The target was a carrier domain-containing protein from Pseudomonadota, possibly a single domain of it.

Target sequence: MKTETMLIQILESVIGVKKVTGDTRFLDIGGNSLNLVEVLKQIKAKTGVAPSPRLFFDKTRSTVAALSAEIDTLREMSSAAAPVAG

Starting nanobody, numbered sequentially along the chain: QVQLQESGGGSVQPGGSLTLSCAASGYTDSIFIYGWFRQAPGKENEGVAAILTDNGVPTYADSVKGRFTISRDNAKDTVYLRMNSLKPEDTAIYYCASILDDEEGPQFKLYWGQGTQVTVSS

A model of the two together, with the target as the first chain:
Amino acid sequence: MKTETMLIQILESVIGVKKVTGDTRFLDIGGNSLNLVEVLKQIKAKTGVAPSPRLFFDKTRSTVAALSAEIDTLREMSSAAAPVAG
Amino acid sequence: QVQLQESGGGSVQPGGSLTLSCAASGYTDSIFIYGWFRQAPGKENEGVAAILTDNGVPTYADSVKGRFTISRDNAKDTVYLRMNSLKPEDTAIYYCASILDDEEGPQFKLYWGQGTQVTVSS
């Protein structure tokens, strides 16, 4: 599953909205400091990583596309470093 | 690491008021979000209110809007939840939480307090 598709599914489920796209910003669809906790928990559960919570409030870096790119970057860094837990 | 300690819980009658406090200590400079969560008997943990440390913007669950107020003492590492017009369904253990945005790792870090009981009953 593409990271962007996964993030859209998380946002639609947690925030309770539809028609989220790559250009959608977290705050524009009802994202806030309260529901961000669950969004971050679900991202971490599905990918093993979580982007900085600060990005979700950034005017230019809080689009689904931008957040997905950050998740991909963090996943690549995590894949290059073997997991510590055996 | 951060330690959070709640206080101010107790028993009140319906329509009453309480103010909860949450004192943070430790590595508090990286705290980005303070939040209040609650767990009622037989229910899952739910978000009540949160506040951003950068700009003081609060957020509330629909069930508490107009009745609860989250605030922060900017000079201290203390967050408050003023609860007015309390109802029996507000009965729960209330937990303070903090989310850090620390550059030492790519992960958000979530810390919880021990909880304080609020009971609303006749």

All structures and binding outcomes here came from computer prediction, not from measurement.

## Mutant 1: position 108

Tyrosine in place of Phe108, in the binder's CDR3, was predicted to be neutral. Phenylalanine had rested against the target's Leu40, Ala50 and Pro53. Tyrosine kept the first two and left Pro53, while the binder's framework Phe37 picked up the target's Leu34. The added hydroxyl brought no evident advantage, and the parent sequence stayed unchanged.

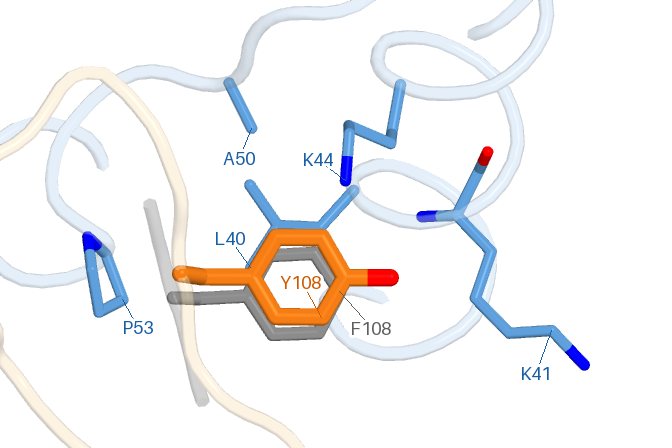
Tyrosine (orange) in place of Phe108 (gray), with the target's Leu40, Lys41, Lys44, Ala50 and Pro53 in blue. The close-ups each come from a single predicted structure, whose polar contacts are dashed; the discussion ignores those that don't recur across predictions.

## Mutant 2: positions 50 and 99

Tryptophan in place of the binder's Ala50 (CDR2), with aspartate in place of Ile99 (CDR3), was predicted to weaken binding. The tryptophan kept the target's Leu34 but traded Ser33 for Val37. The aspartate held the target's Pro53 and lost Val37, and several other contacts shifted. A charge is usually costly among nonpolar side chains, and the large ring may have been hard to accommodate, but either edit could have been responsible. Neither was kept.

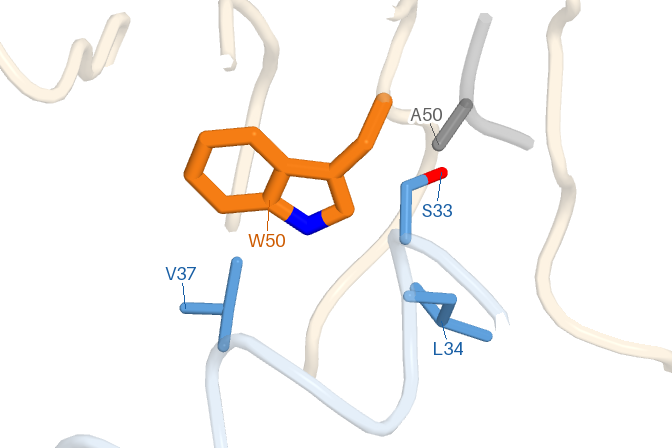
Tryptophan in place of Ala50, with the target's Ser33, Leu34 and Val37.

## Mutant 3: positions 52, 101 and 108

Three edits came together: serine in place of Leu52 (CDR2), glutamate in place of Asp101 (CDR3) and asparagine in place of Phe108. The mutant ranked about level with the parent sequence and was not adopted.

The serine left the target's Phe57 and only grazed Ser33. The glutamate preserved a salt bridge to the target's Arg54 but lost Ser52 and Pro53, and the asparagine moved off the nonpolar patch to the target's Lys44. New contacts from the binder's Ile33 and Pro106 may have offset these losses.

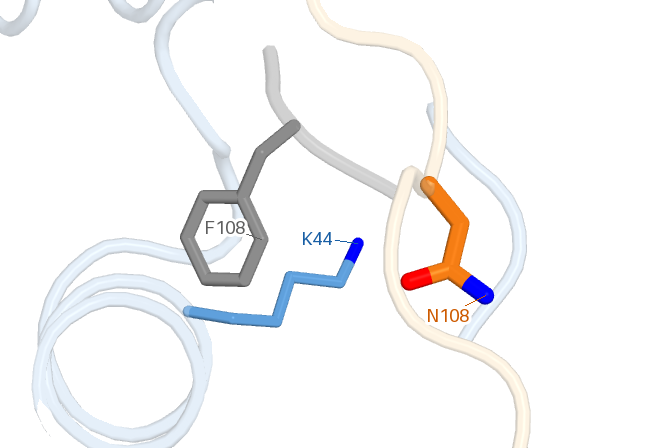
Asparagine in place of Phe108 near the target's Lys44, with the old binder laid onto the new pose.

## Mutant 4: positions 32, 106 and 110

Aspartate in place of Phe32 (CDR1), isoleucine in place of Pro106 and isoleucine in place of Leu110 (both CDR3) were together computed to be unfavorable. Phenylalanine had covered the target's Pro53, Arg54 and Phe57; aspartate reached only Arg54, and the binder's Asp101 lost its salt bridge there. Ile106 gained the target's Leu74, Met77 and Val84, and Ile110 met Lys41. Losing the aromatic ring plausibly outweighed these gains, though that edit was not isolated. All three were dropped.

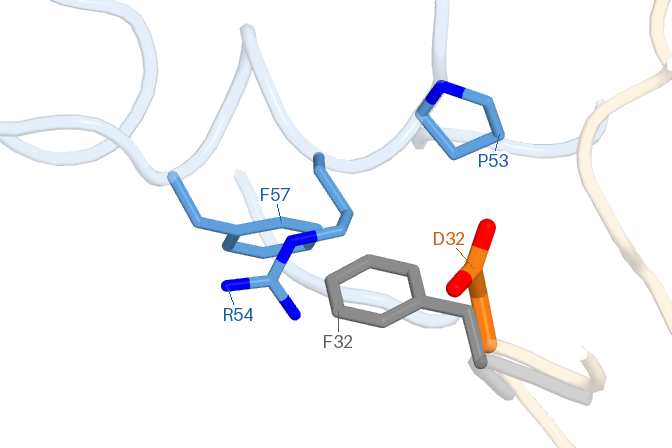
Aspartate in place of Phe32, with the target's Pro53, Arg54 and Phe57.

## Mutant 5: positions 50 and 52

Isoleucine in place of the binder's Ala50, with phenylalanine in place of Leu52, was predicted to impair binding severely. The original pair had sat against the target's Ser33, Leu34 and Phe57. The mutant could not be placed reliably on the target, so its contacts were unknown. Enlarging two neighbors at once may have overcrowded CDR2, and the pair was discarded.

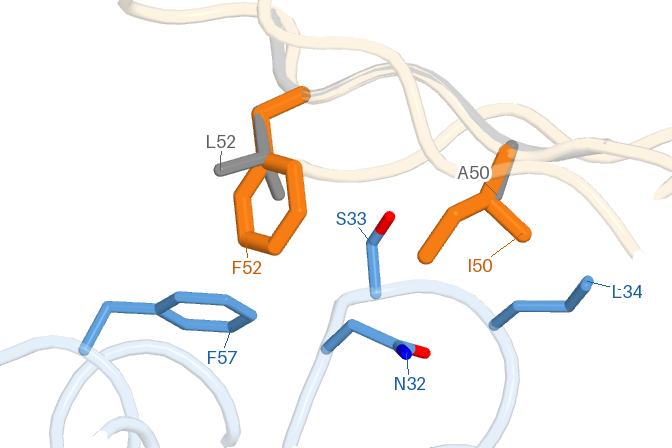
Isoleucine in place of Ala50 and phenylalanine in place of Leu52, laid onto the earlier pose beside the target's Asn32, Ser33, Leu34 and Phe57.

## Mutant 6: positions 99 and 105

With valine in place of Ile99 and threonine in place of Gly105, both in CDR3, the mutant ranked higher and became the parent sequence. Valine touched the target's Val37 and Pro53 just as isoleucine had, and position 105 had no lasting contact before or after. The binder's Leu110 now lay against the target's Val37. These small differences did not clearly explain the gain or show which edit supplied it.

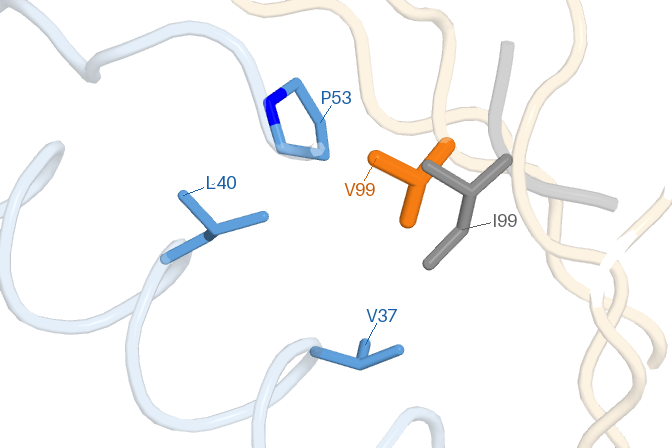
Valine in place of Ile99, with the target's Val37, Leu40 and Pro53.

## Mutant 7: position 108

Alanine in place of Phe108 was predicted to strengthen binding. In the parent sequence, the ring had touched the target's Leu40, Lys44 and Ala50. Alanine kept Leu40 and Ala50 and added a backbone-to-backbone hydrogen bond with the latter. The binder's Gln107 and framework Trp112 gained the target's Leu74 and Val37, respectively, while Leu110 left Val37.

The small side chain probably let CDR3 settle close enough to pair with the target's loop backbone. This edit was carried forward.

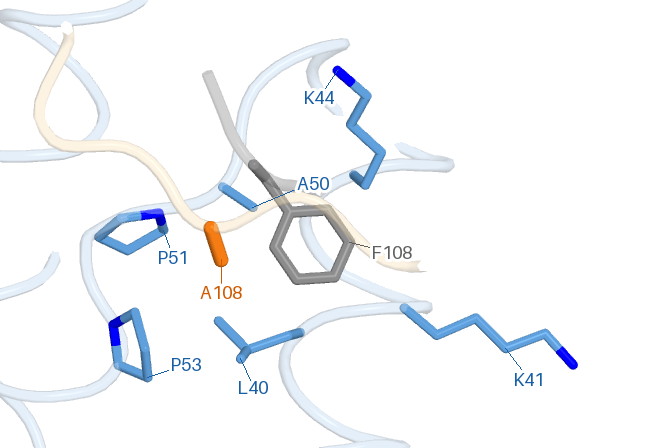
Alanine in place of Phe108, with the target's Leu40, Lys41, Lys44, Ala50, Pro51 and Pro53.

## Mutant 8: positions 97 and 110

Serine in place of Ala97 and histidine in place of Leu110, both in CDR3, were predicted to be strongly deleterious. Leucine had by now settled against the target's Leu40 and Lys41. Histidine touched Val37 instead, and the binder's Trp112 lost its contact there. A polar ring may suit this helix face poorly, although the serine, without any steady target contact, could have disturbed the nanobody itself. Both were set aside.

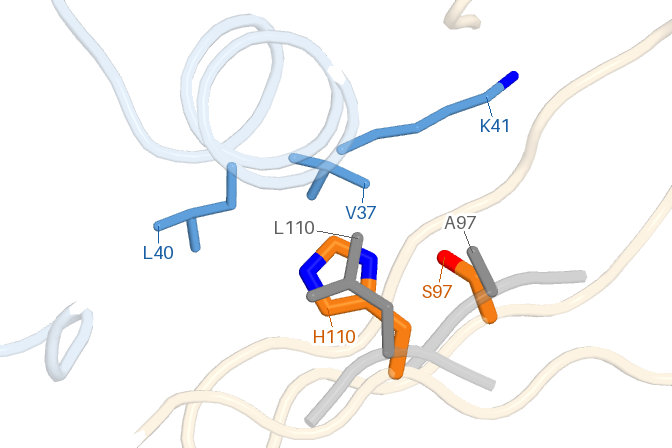
Histidine in place of Leu110 and serine in place of Ala97, with the target's Val37, Leu40 and Lys41.

## Mutant 9: position 110

Proline in place of Leu110 ranked lower and was not kept. Leucine's contacts with the target's Leu40 and Lys41 disappeared without replacement, and the binder's Val99 came away from the target's Val37. Proline restricts the backbone and lacks an amide hydrogen, so it may have distorted the base of CDR3.

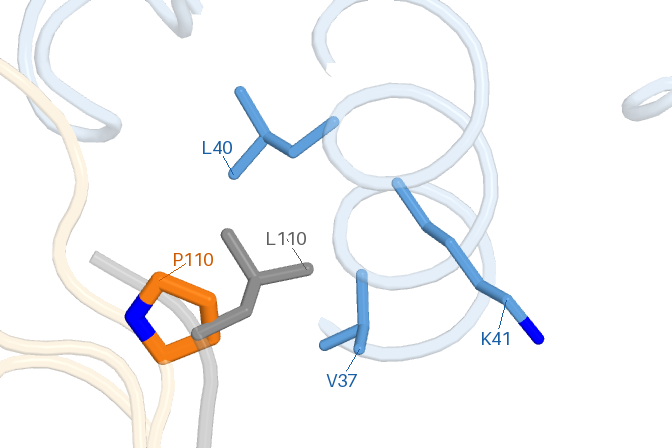
Proline in place of Leu110, with the target's Val37, Leu40 and Lys41.

## Mutant 10: positions 52 and 110

Lysine in place of Leu52, with valine in place of Leu110, left predicted binding essentially unchanged. Lysine kept the target's Phe57 but not Ser33, and valine gave up Leu40 and Lys41 to brush Val37. The binder also lost Asp54's salt bridge, Thr59's hydrogen bond and Val99's contact with the target's Val37, while its Ile33 and Pro106 gained nonpolar contacts.

Leu110's contacts thus looked dispensable in this setting, hinting that proline's penalty had involved the backbone. The parent sequence was retained.

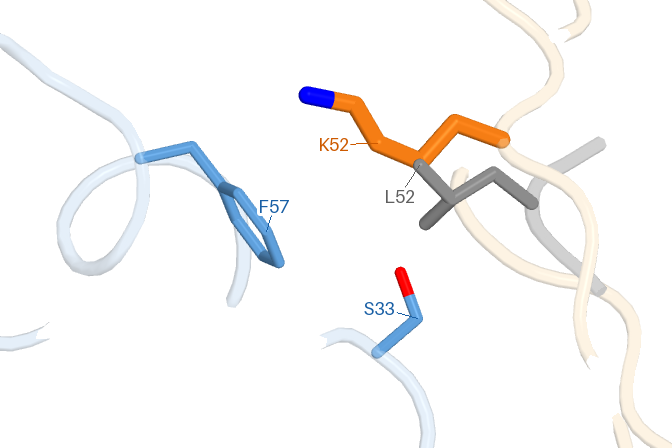
Lysine in place of Leu52, with the target's Ser33 and Phe57.

## Mutant 11: positions 54 and 99

Tyrosine in place of Asp54 (CDR2) and isoleucine in place of Val99 were predicted to impair binding. Aspartate had formed a salt bridge with the target's Arg54, whereas tyrosine merely skimmed Phe57. Isoleucine added the target's Leu40 to Val37 and Pro53. The lost charge pair was a possible cause, but mutant 10 had tolerated that loss, so the extra bulk at either position may also have mattered. Neither edit went forward.

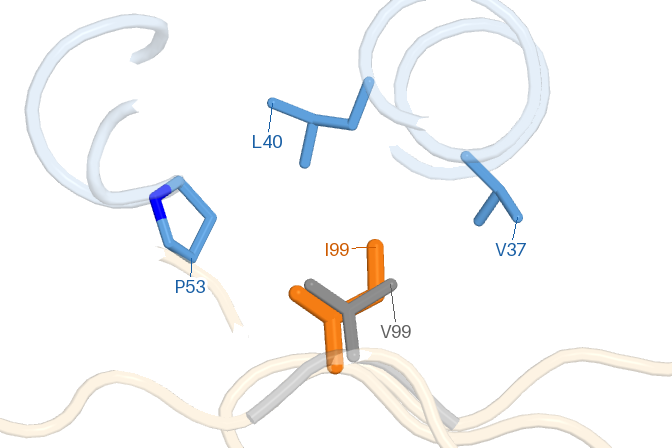
Isoleucine in place of Val99, with the target's Val37, Leu40 and Pro53.

## Mutant 12: position 29

Glutamate in place of Asp29, in CDR1, was computed to be neutral. Neither residue made lasting contact with the target, so lengthening the side chain while preserving its charge had little to act on. Asp29 stayed.

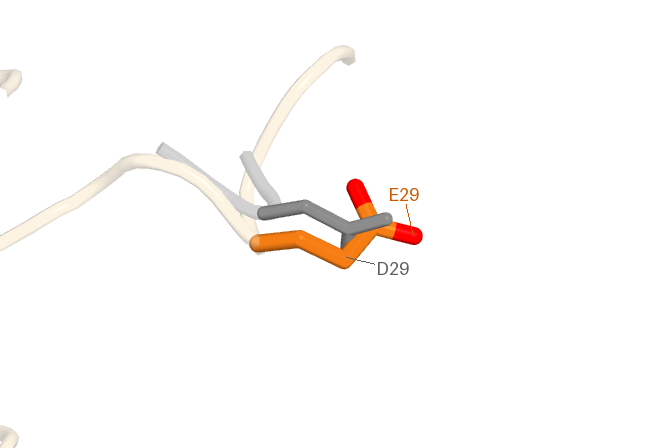
Glutamate in place of Asp29, with no target residue near enough to be drawn.

## Mutant 13: positions 54, 106 and 109

Glutamate in place of Asp54, glycine in place of Pro106 and tyrosine in place of Lys109 (CDR3) were together predicted to improve binding. Glutamate maintained the salt bridge to the target's Arg54. Proline had only brushed the target's Ser52, Glu70 and Leu74, whereas glycine formed a backbone-to-backbone hydrogen bond with Ser52. Tyrosine lightly touched the target's Lys44, where lysine had made no steady contact.

Glycine's flexibility may have helped the loops pair, and removing a lysine may have eased charge repulsion, but the contributions could not be separated. All three entered the parent sequence.

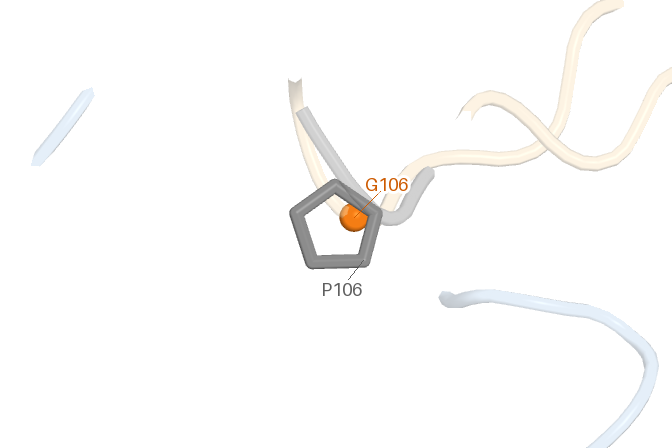
Glycine in place of Pro106, with no target residue near enough to be drawn.

## Mutant 14: position 107

Arginine in place of Gln107, in CDR3, ranked about the same as the parent sequence. Glutamine had lain against the target's Val49 and Leu74. Arginine left Val49, kept Leu74, and hydrogen-bonded to both the Leu74 backbone and Ser78. Such bonds compete with water and may only have repaid the lost packing. Gln107 remained.

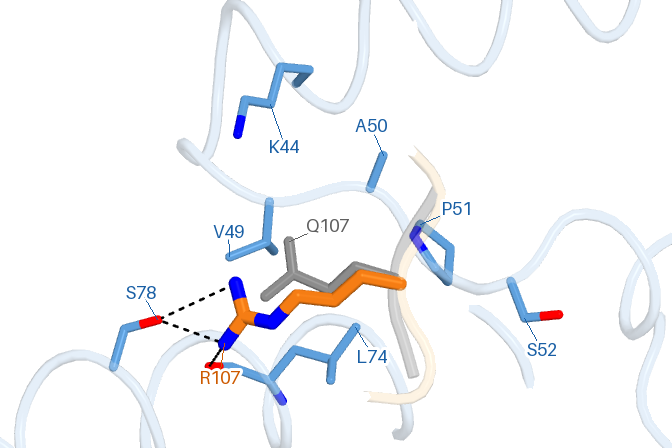
Arginine in place of Gln107, with surrounding target residues including Val49, Leu74 and Ser78.

## Mutant 15: positions 32 and 56

Tyrosine in place of Phe32, with aspartate in place of Gly56 (CDR2), was predicted to be neutral. Tyrosine covered the target's Pro53, Arg54 and Phe57 as phenylalanine had, suggesting that either aromatic ring suited this patch. Position 56 had no steady target contact in either form. The edits were not adopted.

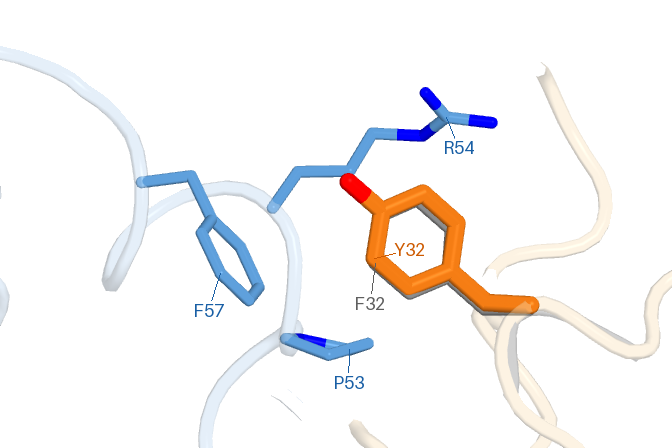
Tyrosine in place of Phe32, with the target's Pro53, Arg54 and Phe57.

## Mutant 16: position 52

Asparagine in place of Leu52 made no real difference to predicted binding. It lost the target's Phe57 and only grazed Ser33, and the binder's Thr59 no longer hydrogen-bonded to that serine. Neither the leucine's packing nor this bond appeared essential. The parent sequence kept Leu52.

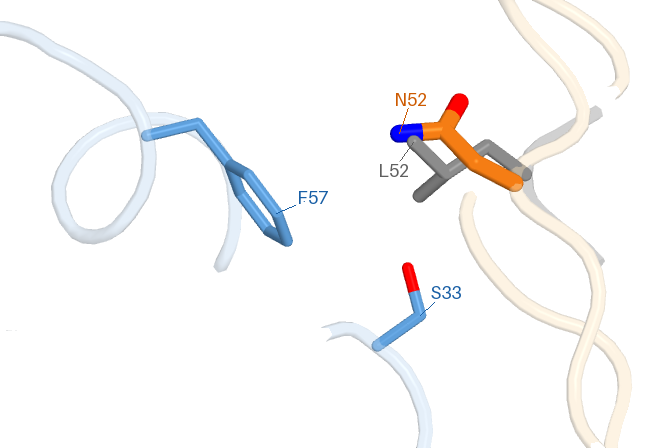
Asparagine in place of Leu52, with the target's Ser33 and Phe57.

## Mutant 17: positions 59 and 108

With phenylalanine in place of Thr59 (CDR2) and phenylalanine in place of Ala108, the mutant ranked far lower and was discarded. Phe59 still touched the target's Asn32 and Leu34 but had no hydroxyl to offer Ser33. Phe108 added the target's Pro53 but lost the backbone bond to Ala50. The binder's Gln107, Leu110 and Trp112 each shed a contact, although Glu103 gained a salt bridge to the target's Arg54.

Undoing mutant 7 probably accounted for part of the drop, and bulk at position 59 may have added to it.

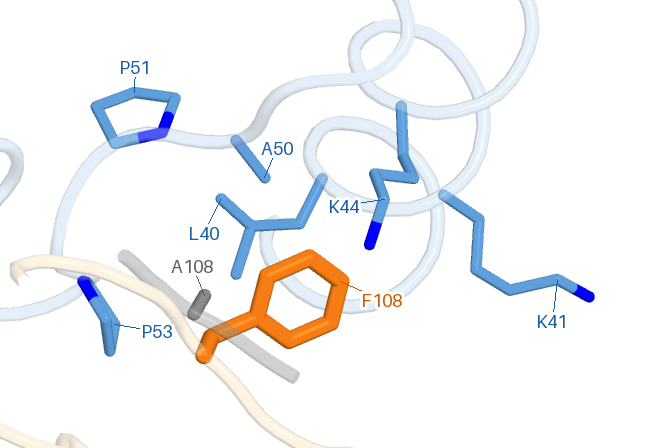
Phenylalanine in place of Ala108, with the target's Leu40, Lys41, Lys44, Ala50, Pro51 and Pro53.

## Mutant 18: positions 33 and 108

Phenylalanine in place of Ile33 (CDR1) and proline in place of Ala108 were computed to be unfavorable. The ring reached beyond the target's Ser33 to Leu36 and Val37, but the binder's Ala50 and Leu52 came away from Ser33, and Leu52 also left Phe57. Proline, which cannot donate a backbone hydrogen bond, lost both Leu40 and Ala50 of the target. New contacts from the binder's Glu103 and Tyr109 apparently fell short of compensating, and neither edit was kept.

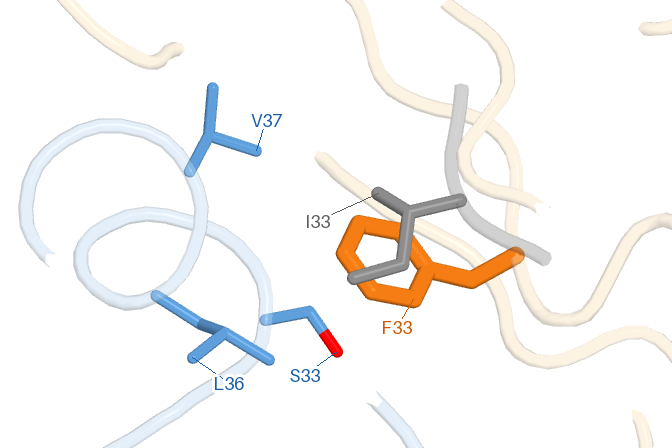
Phenylalanine in place of Ile33, with the target's Ser33, Leu36 and Val37.

## Mutant 19: positions 52 and 100

Methionine in place of Leu52 and asparagine in place of Leu100 (CDR3) were predicted to be neutral. Methionine, similarly nonpolar, preserved the contacts with the target's Ser33 and Phe57. Position 100 only skimmed the target's Pro53 either way, which probably explained its tolerance of a polar residue. The parent sequence stood.

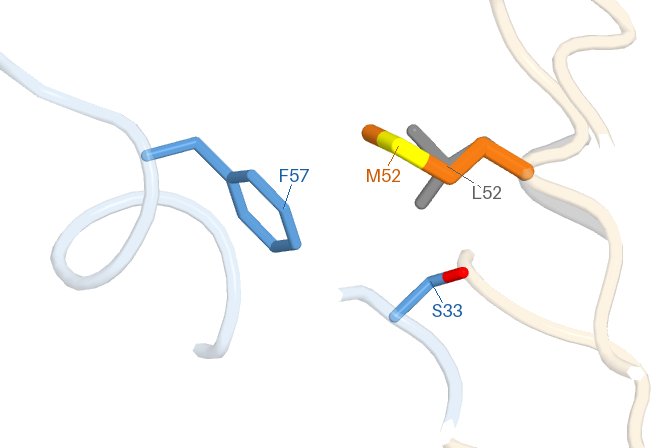
Methionine in place of Leu52, with the target's Ser33 and Phe57.

## What the predictions favored

The best design was mutant 13, which ranked far higher than the starting nanobody and had a confidently modelled interface. It had accumulated Glu54, Val99, Thr105, Gly106, Ala108 and Tyr109.

Final sequence: QVQLQESGGGSVQPGGSLTLSCAASGYTDSIFIYGWFRQAPGKENEGVAAILTENGVPTYADSVKGRFTISRDNAKDTVYLRMNSLKPEDTAIYYCASVLDDEETGQAYLYWGQGTQVTVSS

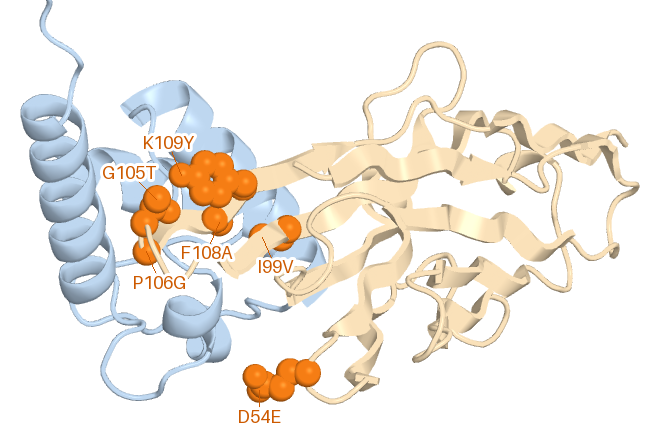
The final complex, with the target in pale blue, the binder in pale orange and side chains that differ from the start as orange spheres.

The predictions favored a CDR3 lying close against the target's loop, with the binder's Ala108 and Gly106 pairing backbones with the target's Ala50 and Ser52. Alanine at 108 was the only improvement traced to a single edit. Nearby, the binder's Val99, Leu110, Phe37 and Trp112 supplied nonpolar cover for the helix bearing the target's Leu34, Val37 and Leu40.

Around the target's Pro53, Arg54 and Phe57, the favored binder had an aromatic ring at 32 and acidic side chains at 54 and 101 to pair with the arginine. Near the target's Ser33 and Leu34, it kept the compact Ile33, Ala50 and Thr59. Position 52 was permissive, with several polar and nonpolar residues appearing in neutral mutants.

The clearest things to avoid were proline at 110 and a return to phenylalanine at 108. Lower-ranking combinations also cautioned against bulk at 33, 50, 54 or 59, aspartate at 32 or 99, proline at 108 and histidine at 110, though none of these was tested alone. Overall, the predictions favored a close backbone fit over larger side chains that simply touched more of the target.